The target was an SCO0607 family lipoprotein from an unclassified Streptomyces, possibly only one domain of it, and the binder was a nanobody; both chains are numbered sequentially from their first residue.

Target sequence: MKDAICRGGEYPVMTVGGTGSACVSDGKPPPEGFTRYPDGKVPEHVDDSWDVYWRTHTLDDKGTIIDAPAPR

Starting binder sequence: DVQLVESGGGLVQPGGSLRLSCAASGRTSLIIYSGWFRQAPGKEREFVVAIDWDGSTEDAVSLEGRFTISRDNAKNTVYLQINSLRPEDTAVYYCASGFRFGLYLARRERYYDYWGQGTLVTVSS

The two are predicted to dock like this:
């Protein structure tokens, strides 16, 4: 089994305009600069199809999917 | 990209203390968590301690709380305070940082994206 991205009681968030991610406790909003993943495109396990997808894609300030900036 | 540079290693006596520094430069706003690992001669690199974006920390249970991580965001620097040093703490200490996931996975070196070159700590008997 591949590792779960977040443990129970947390939800994943993504960097707006970047390829970073974090886990946020349920009931708390995403921190500044992060947003929830779009419905239906939420990674659940490391290296699953959506985790891989978001390595090359991100969201702009309007929530539109765009190409991610150049890799690190 | 991010560059990490460790400093502060050296020779110390058993029972002593040492503080290591890890200075980050480059796109440091990418960093979500930072951690320290160590590699003793002839052993695999092992997790020591990590700190998350919100200041939460996690350490290796086997190290009995002797290793404390802290962060100075103004200097983009992460520290490792090592207390009650023992000869078995002799190792090269590496700092690392990641831009994905969170503290839950920070025990595993595969989830770190940037690594320093290491700093040697020798605890003489």
């Amino acid at each position: 089994m591949k590792d779960a991205i977040c443990r129970g009681g947390e939800y994943p968030v993504m960097t707006v305009g970047g390829t970073g991610s974090a886990c946020v406790s349920d009931g708390k909003p995403p921190p500044e600069g992060f947003t929830r993943y779009p419905d239906g495109k939420v990674p659940e396990h490391v290296d699953d199809s959506w985790d891989v997808y978001w390595r090359t894609h991100t969201l702009d300030d309007k929530g539109t999917i765009i190409d991610a900036p150049a890799p690190r | 990209d991010v560059q990490l540079v460790e400093s502060g290693g050296g020779l110390v006596q058993p029972g002593g203390s040492l503080r290591l520094s890890c200075a980050a430069s480059g796109r440091t706003s990418l960093i979500i968590y930072s951690g320290w690992f160590r590699q003793a001669p002839g052993k695999e690199r092992e997790f020591v301690v990590a700190i998350d974006w919100d200041g939460s920390t996690e350490d290796a249970v086997s190290l009995e709380g002797r290793f404390t991580i802290s962060r100075d965001n103004a200097k983009n620097t992460v520290y490792l305070q090592i207390n009650s040093l023992r000869p078995e703490d002799t190792a090269v200490y590496y700092c690392a940082s990641g831009f994905r996931f969170g503290l839950y996975l920070a025990r595993r070196e595969r989830y770190y994206d940037y690594w320093g070159q290491g700093t040697l700590v020798t605890v003489s008997s």

The structures and binding effects described here are plausible, but all were computed and none was measured.

The first variant carried Arg100Ser, in CDR3. In the parent sequence, here the starting binder, Arg100 formed a salt bridge with the target's Asp51, although it also lay close to the like-charged Arg55 of the target. Carrying Arg100Ser, the binder was predicted to form a weaker interaction with the target than the parent sequence did, so arginine was kept. The serine could not be placed reliably, so its contacts are unknown. A likely factor is that serine has no charge with which to replace the salt bridge.

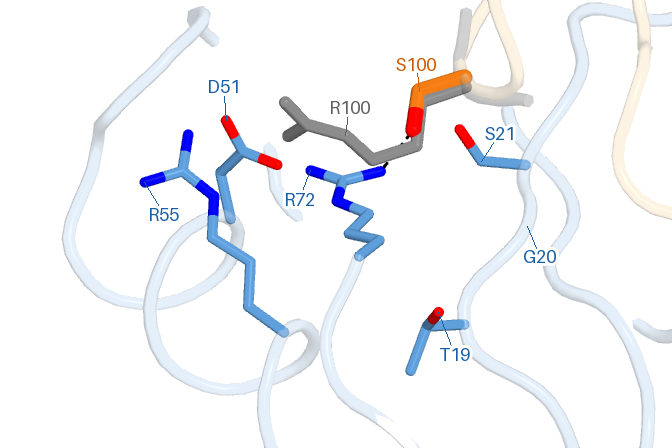
Close-up of Arg100Ser, with the old side chain in gray, the new one in orange and target residues including Thr19, Asp51 and Arg55 in blue. Here and below, any dashes link polar atoms that lie close in one sampled model; a bond that most other predictions lack is treated as absent in the text.

The next edit, Phe101Tyr, was also in CDR3. Phe101 packed against the target's Ile5, Val46 and Asp51, while its backbone hydrogen-bonded with Ser21. With Phe101Tyr in place, the parent sequence was expected to be far outperformed as a binder of the target, and the edit was carried forward. Tyr101 kept all of those contacts and added hydrogen bonds to the target's Asp51 and Arg55. Nearby, binder Trp53 gained a hydrogen bond to the backbone of Cys23, and Arg100 exchanged its salt bridge with Asp51 for a hydrogen bond to the backbone of Thr19. The likely reason is that tyrosine kept the aromatic ring and added a hydroxyl group beside charged target residues.

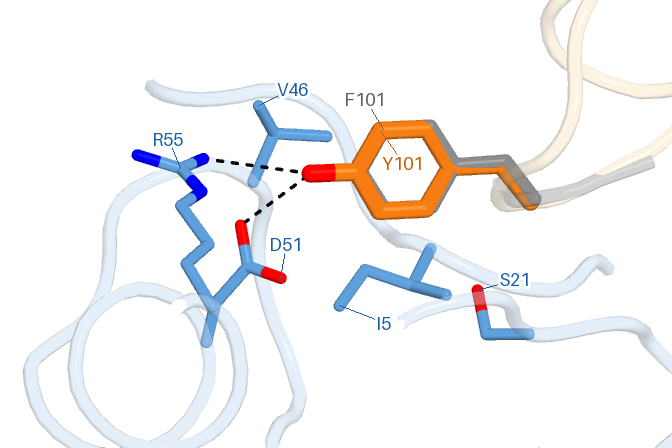
Close-up of Phe101Tyr, with the target's Ile5, Ser21, Val46, Asp51 and Arg55.

Tyr104Ile was then tried in the parent sequence, which now held Tyr101. Tyr104, in CDR3, packed against the target's Ala4, Cys6 and Arg7. Due to Tyr104Ile, the interaction was predicted to be essentially undisturbed, and the parent sequence was left as it was. Ile104 still packed against Cys6 and Arg7 but no longer reached Ala4. Both side chains offer a sizeable nonpolar surface, which may be why they were interchangeable here.

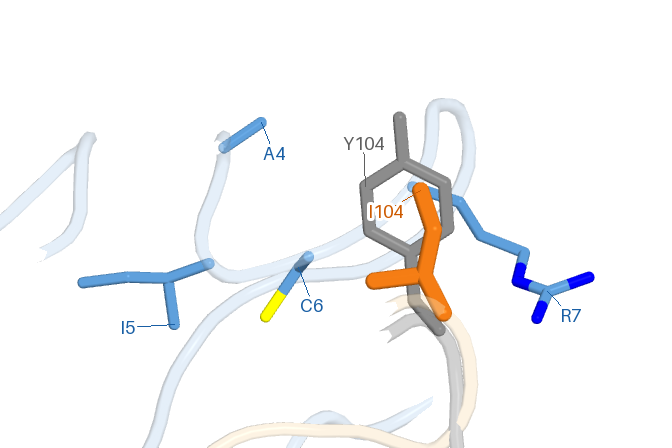
Close-up of Tyr104Ile, with the target's Ala4, Ile5, Cys6 and Arg7.

Ile32Ser moved the search to CDR1, where Ile32 packed against the target's Ala22 and Phe34. Ile32Ser vs. the parent sequence: predicted weaker, and isoleucine stayed. Ser32 hydrogen-bonded to the backbone of Ser21 and still touched Ala22, but lost Phe34. Away from the edit, the salt bridge between binder Arg110 and the target's Asp47 also disappeared. The smaller serine probably gave up nonpolar contact that its new hydrogen bond did not repay.

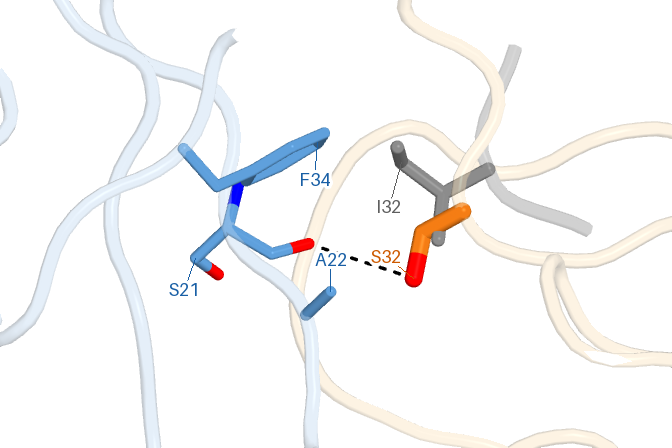
Close-up of Ile32Ser, with the target's Ser21, Ala22 and Phe34.

The same residue, with the same contacts to Ala22 and Phe34, was next changed by Ile32Leu. Carrying Ile32Leu, the binder was predicted to form a far weaker interaction with the target than the parent sequence did, and the edit was dropped. Leu32 kept Phe34 but lost Ala22, and Trp53 lost its hydrogen bond to the backbone of Cys23. Leucine is as nonpolar as isoleucine, so the difference may lie in side-chain shape.

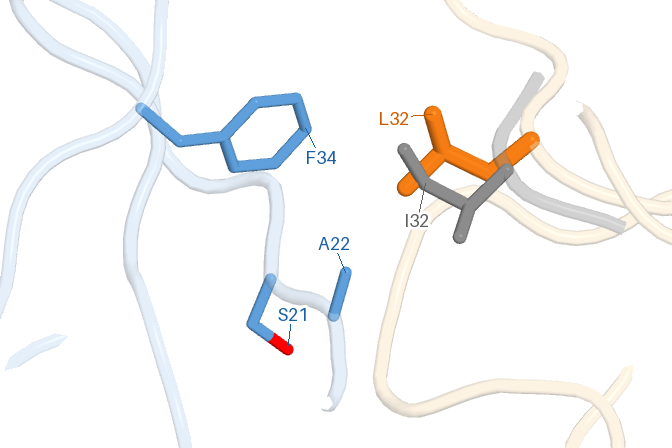
Close-up of Ile32Leu, with the target's Ser21, Ala22 and Phe34.

Arg100Tyr returned to CDR3. In the current parent sequence, Arg100 hydrogen-bonded to the backbone of the target's Thr19 and packed against Gly20, still near the like charge of Arg55. If Arg100Tyr went ahead, the parent sequence was expected to be by far the better binder of the target, so arginine remained. Tyr100 instead hydrogen-bonded to Arg55 and packed against Arg72. Binder Phe99 lost its packing on Thr19, and Tyr101 lost its hydrogen bond to Arg55. Removing the like charge near Arg55 evidently did not compensate, perhaps because the contacts around Thr19 mattered more.

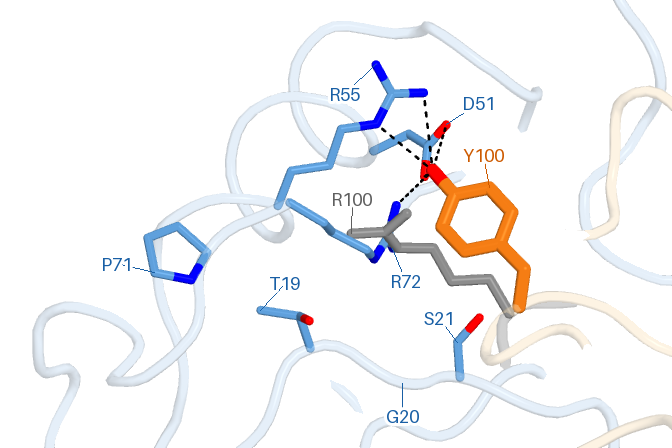
Close-up of Arg100Tyr, with target residues including Thr19, Gly20, Arg55 and Arg72.

One variant combined Ile32Ser + Tyr104Ile. As before, Ile32 packed against the target's Ala22 and Phe34, and Tyr104 against Ala4, Cys6 and Arg7. Due to Ile32Ser + Tyr104Ile, the interaction was predicted to be reinforced, and both edits were carried forward. Ser32 and Ile104 made the same contacts as they had singly, and the Arg110 salt bridge with Asp47 was again absent. Elsewhere, binder Leu30 now packed against Phe34, and Asp54 formed a salt bridge with Lys28, although Asp52 came near the like-charged Glu10. Neither edit had helped alone, so the gain belongs to the pair; the new Asp54 salt bridge may have contributed.

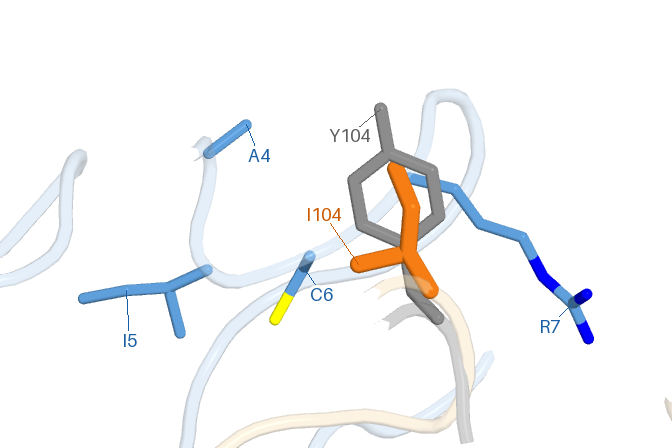
Close-up of Tyr104Ile in the variant that also carried Ile32Ser, with the target's Ala4, Ile5, Cys6 and Arg7.

Trp53Phe + Gly102Phe changed CDR2 and CDR3 together. Trp53 hydrogen-bonded to the backbone of the target's Cys23 and packed against Val24 and Pro31; Gly102 paired with Ile5, backbone to backbone. Trp53Phe + Gly102Phe vs. the parent sequence: predicted far weaker, and neither edit was kept. Neither phenylalanine could be placed reliably. Phenylalanine cannot make tryptophan's side-chain hydrogen bond, and it is much bulkier than glycine, but the result does not show which change did the harm.

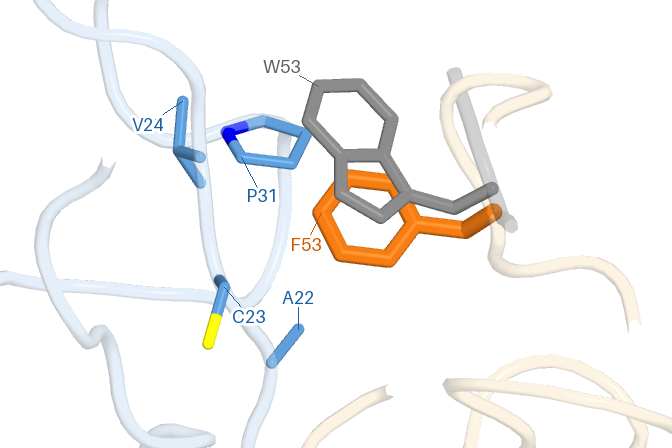
Close-up of Trp53Phe, with the target's Ala22, Cys23, Val24 and Pro31.

Phe99Leu was tried next, in CDR3. The only contact of Phe99 in the current parent sequence was a backbone-to-backbone hydrogen bond with the target's Ser21. Carrying Phe99Leu, the binder was predicted to form a stronger interaction with the target than the parent sequence did, and leucine was carried forward. Leu99 kept the same backbone hydrogen bond and added no other contact, so the contacts do not explain the gain.

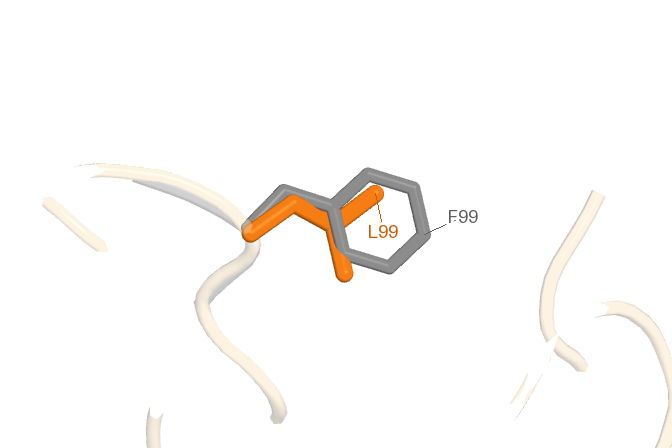
Close-up of Phe99Leu, where no target residue lies close enough to be drawn.

Leu103Gln altered a CDR3 residue whose only contact was a marginal one with the target's Arg7. If Leu103Gln went ahead, the parent sequence was expected to be by far the better binder of the target, and leucine stayed. Gln103 had no dependable placement. So slight a contact does not account for so large an effect, though exchanging a nonpolar side chain for a polar one may have disturbed the loop itself.

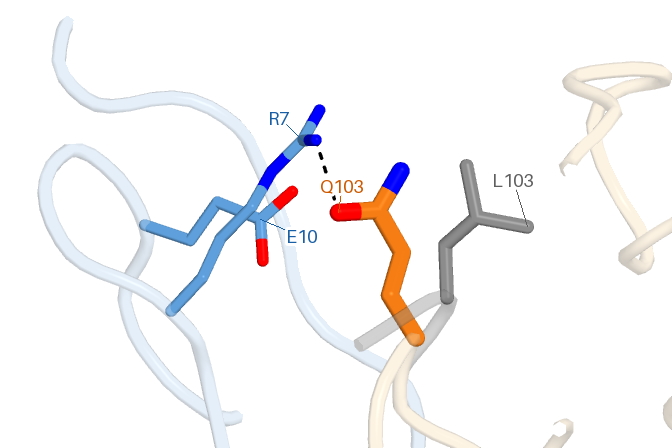
Close-up of Leu103Gln, with the target's Arg7 and Glu10.

Leu99Ser revisited the position now held by leucine, which touched the target only through its backbone hydrogen bond with Ser21. Due to Leu99Ser, the interaction was predicted to be badly undermined, and the edit was dropped. Ser99 preserved that backbone hydrogen bond, but neighboring Arg100 lost a hydrogen bond to Thr19. This suggests that position 99 needs a nonpolar side chain as well as its backbone contact.

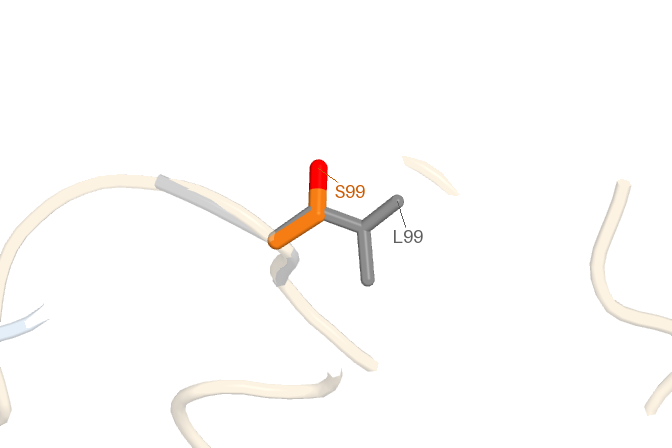
Close-up of Leu99Ser, where no target residue lies close enough to be drawn.

Leu99Pro tested the same residue, again with its single backbone hydrogen bond to the target's Ser21. Leu99Pro vs. the parent sequence: predicted far weaker, so leucine was retained. Pro99 could not be positioned with any certainty. Proline's ring restricts the backbone, which probably suits it poorly to a position that meets the target through its backbone.

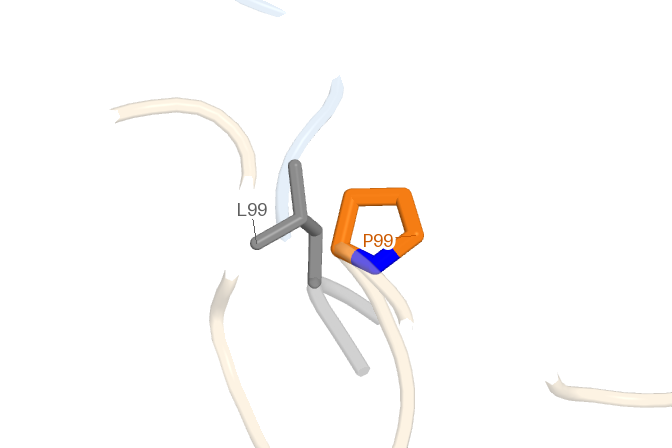
Close-up of Leu99Pro, where no target residue lies close enough to be drawn.

Gly102Phe + Leu103Gln changed two neighbors in CDR3. Gly102 paired with the backbone of the target's Ile5, and Leu103 just reached Arg7. Carrying Gly102Phe + Leu103Gln, the binder was predicted to form a far weaker interaction with the target than the parent sequence did, and both residues were left unchanged. Neither new side chain had a trustworthy position. Leu103Gln had been harmful alone, so it may explain much of the loss; any separate effect of Gly102Phe remains unknown.

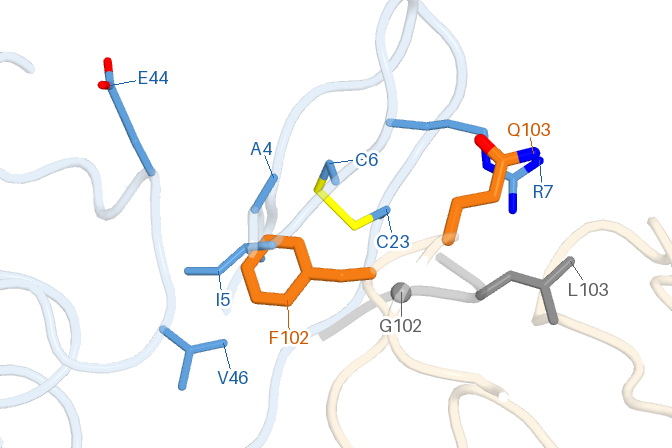
Gly102Phe + Leu103Gln laid onto the earlier design's pose, with target residues including Ile5, Cys6, Arg7 and Val46.

Tyr111Ile affected the far end of CDR3, where Tyr111 hydrogen-bonded to the target's Asp3 and packed against Val46. If Tyr111Ile went ahead, the parent sequence was expected to be by far the better binder of the target, so tyrosine stayed. The isoleucine's location was unclear. It could in principle still meet Val46, but it has no polar group to hydrogen-bond with Asp3, which probably explains part of the loss.

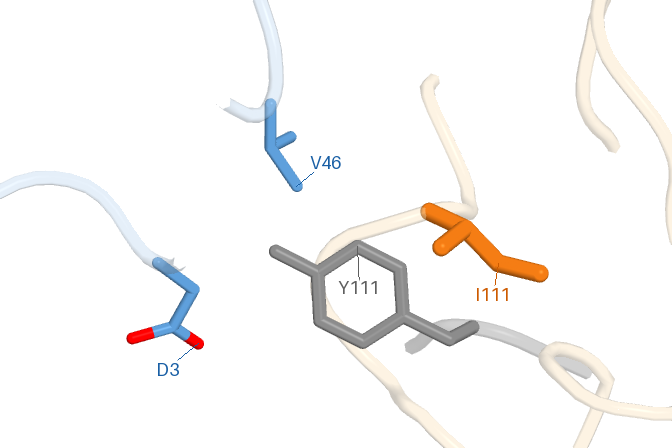
Close-up of Tyr111Ile, with the target's Asp3 and Val46.

Ser32Trp + Tyr101His paired CDR1 with CDR3. Ser32 packed against the target's Ala22; Tyr101 packed against Ile5, Val46 and Asp51, hydrogen-bonded to Asp51, and held Ser21 through its backbone. Due to Ser32Trp + Tyr101His, the interaction was predicted to be severely undermined, and neither edit was adopted. Neither replacement could be located reliably. Tryptophan is far larger than serine, and histidine lacks tyrosine's hydroxyl group, but the two effects cannot be separated.

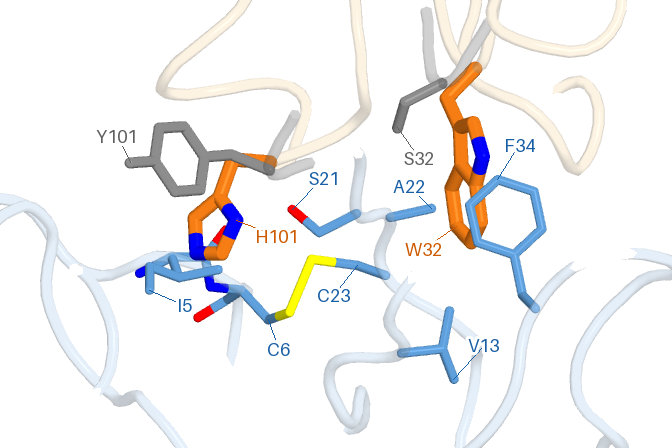
Ser32Trp + Tyr101His laid onto the earlier design's pose, with target residues including Ile5, Ser21, Ala22 and Phe34.

Glu58Asp + Leu105His joined CDR2 and CDR3. Glu58 formed a salt bridge with the target's Arg7, and Leu105 packed against Asp3. Glu58Asp + Leu105His vs. the parent sequence: predicted far weaker, and both original residues stayed. Asp58 made no lasting contact with the target, while His105 hydrogen-bonded to the backbone of Ala4 and Ile5. Arg100 lost a hydrogen bond to Thr19, and Gly102 lost its backbone pairing with Ile5. Aspartate's shorter side chain may have failed to reach Arg7, but the share owed to each edit is unknown.

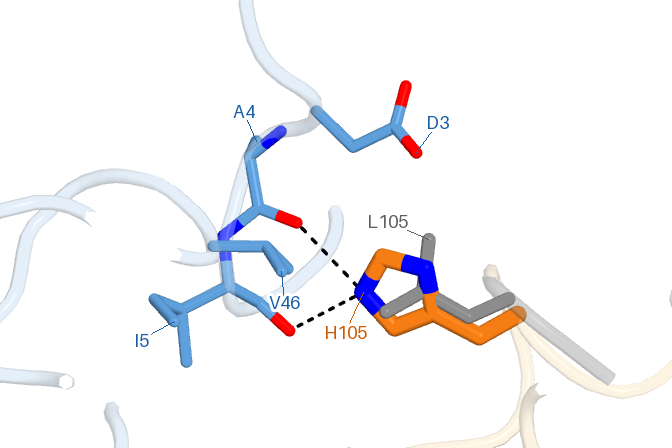
Close-up of Leu105His, with the target's Asp3, Ala4, Ile5 and Val46.

The best design overall carried Ile32Ser + Phe99Leu + Phe101Tyr + Tyr104Ile and was predicted to bind far more strongly than the starting binder.

Final binder sequence: DVQLVESGGGLVQPGGSLRLSCAASGRTSLISYSGWFRQAPGKEREFVVAIDWDGSTEDAVSLEGRFTISRDNAKNTVYLQINSLRPEDTAVYYCASGLRYGLILARRERYYDYWGQGTLVTVSS

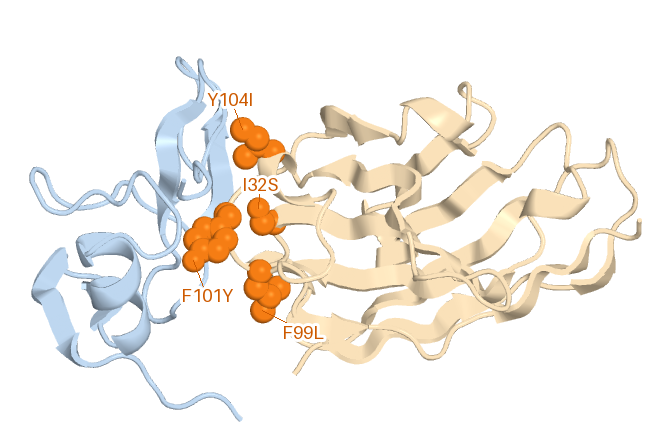
The whole final complex, with the target in pale blue, the binder in pale orange and the side chains that differ from the start as orange spheres.

For this target, the predictions favor a CDR3 that pairs with the backbone of Ser21 and Ile5 and places tyrosine at 101, where its ring meets Ile5 and Val46 and its hydroxyl group can reach Asp51. They also favor arginine at 100, near Thr19 and Gly20, since both serine and tyrosine were predicted to be worse there. Position 99 favored leucine over phenylalanine, and serine and proline are best avoided. Leucine at 103 and tyrosine at 111 also appear worth keeping. Position 104 tolerated tyrosine or isoleucine, the latter proving useful alongside Ser32. That serine was favored only in this pairing, so position 32 should be judged together with its surroundings.

The charged target residues call for opposite charges: Glu58 met Arg7, Asp54 met Lys28 and Arg108 met Asp3. Trp53, Gly102, Glu58 and Leu105 are sensibly retained, but they were changed only in combinations, so their individual importance is unproven. What the predictions most clearly disfavor is losing the polar groups of Arg100 or Tyr111, or putting polar side chains at 99 or 103.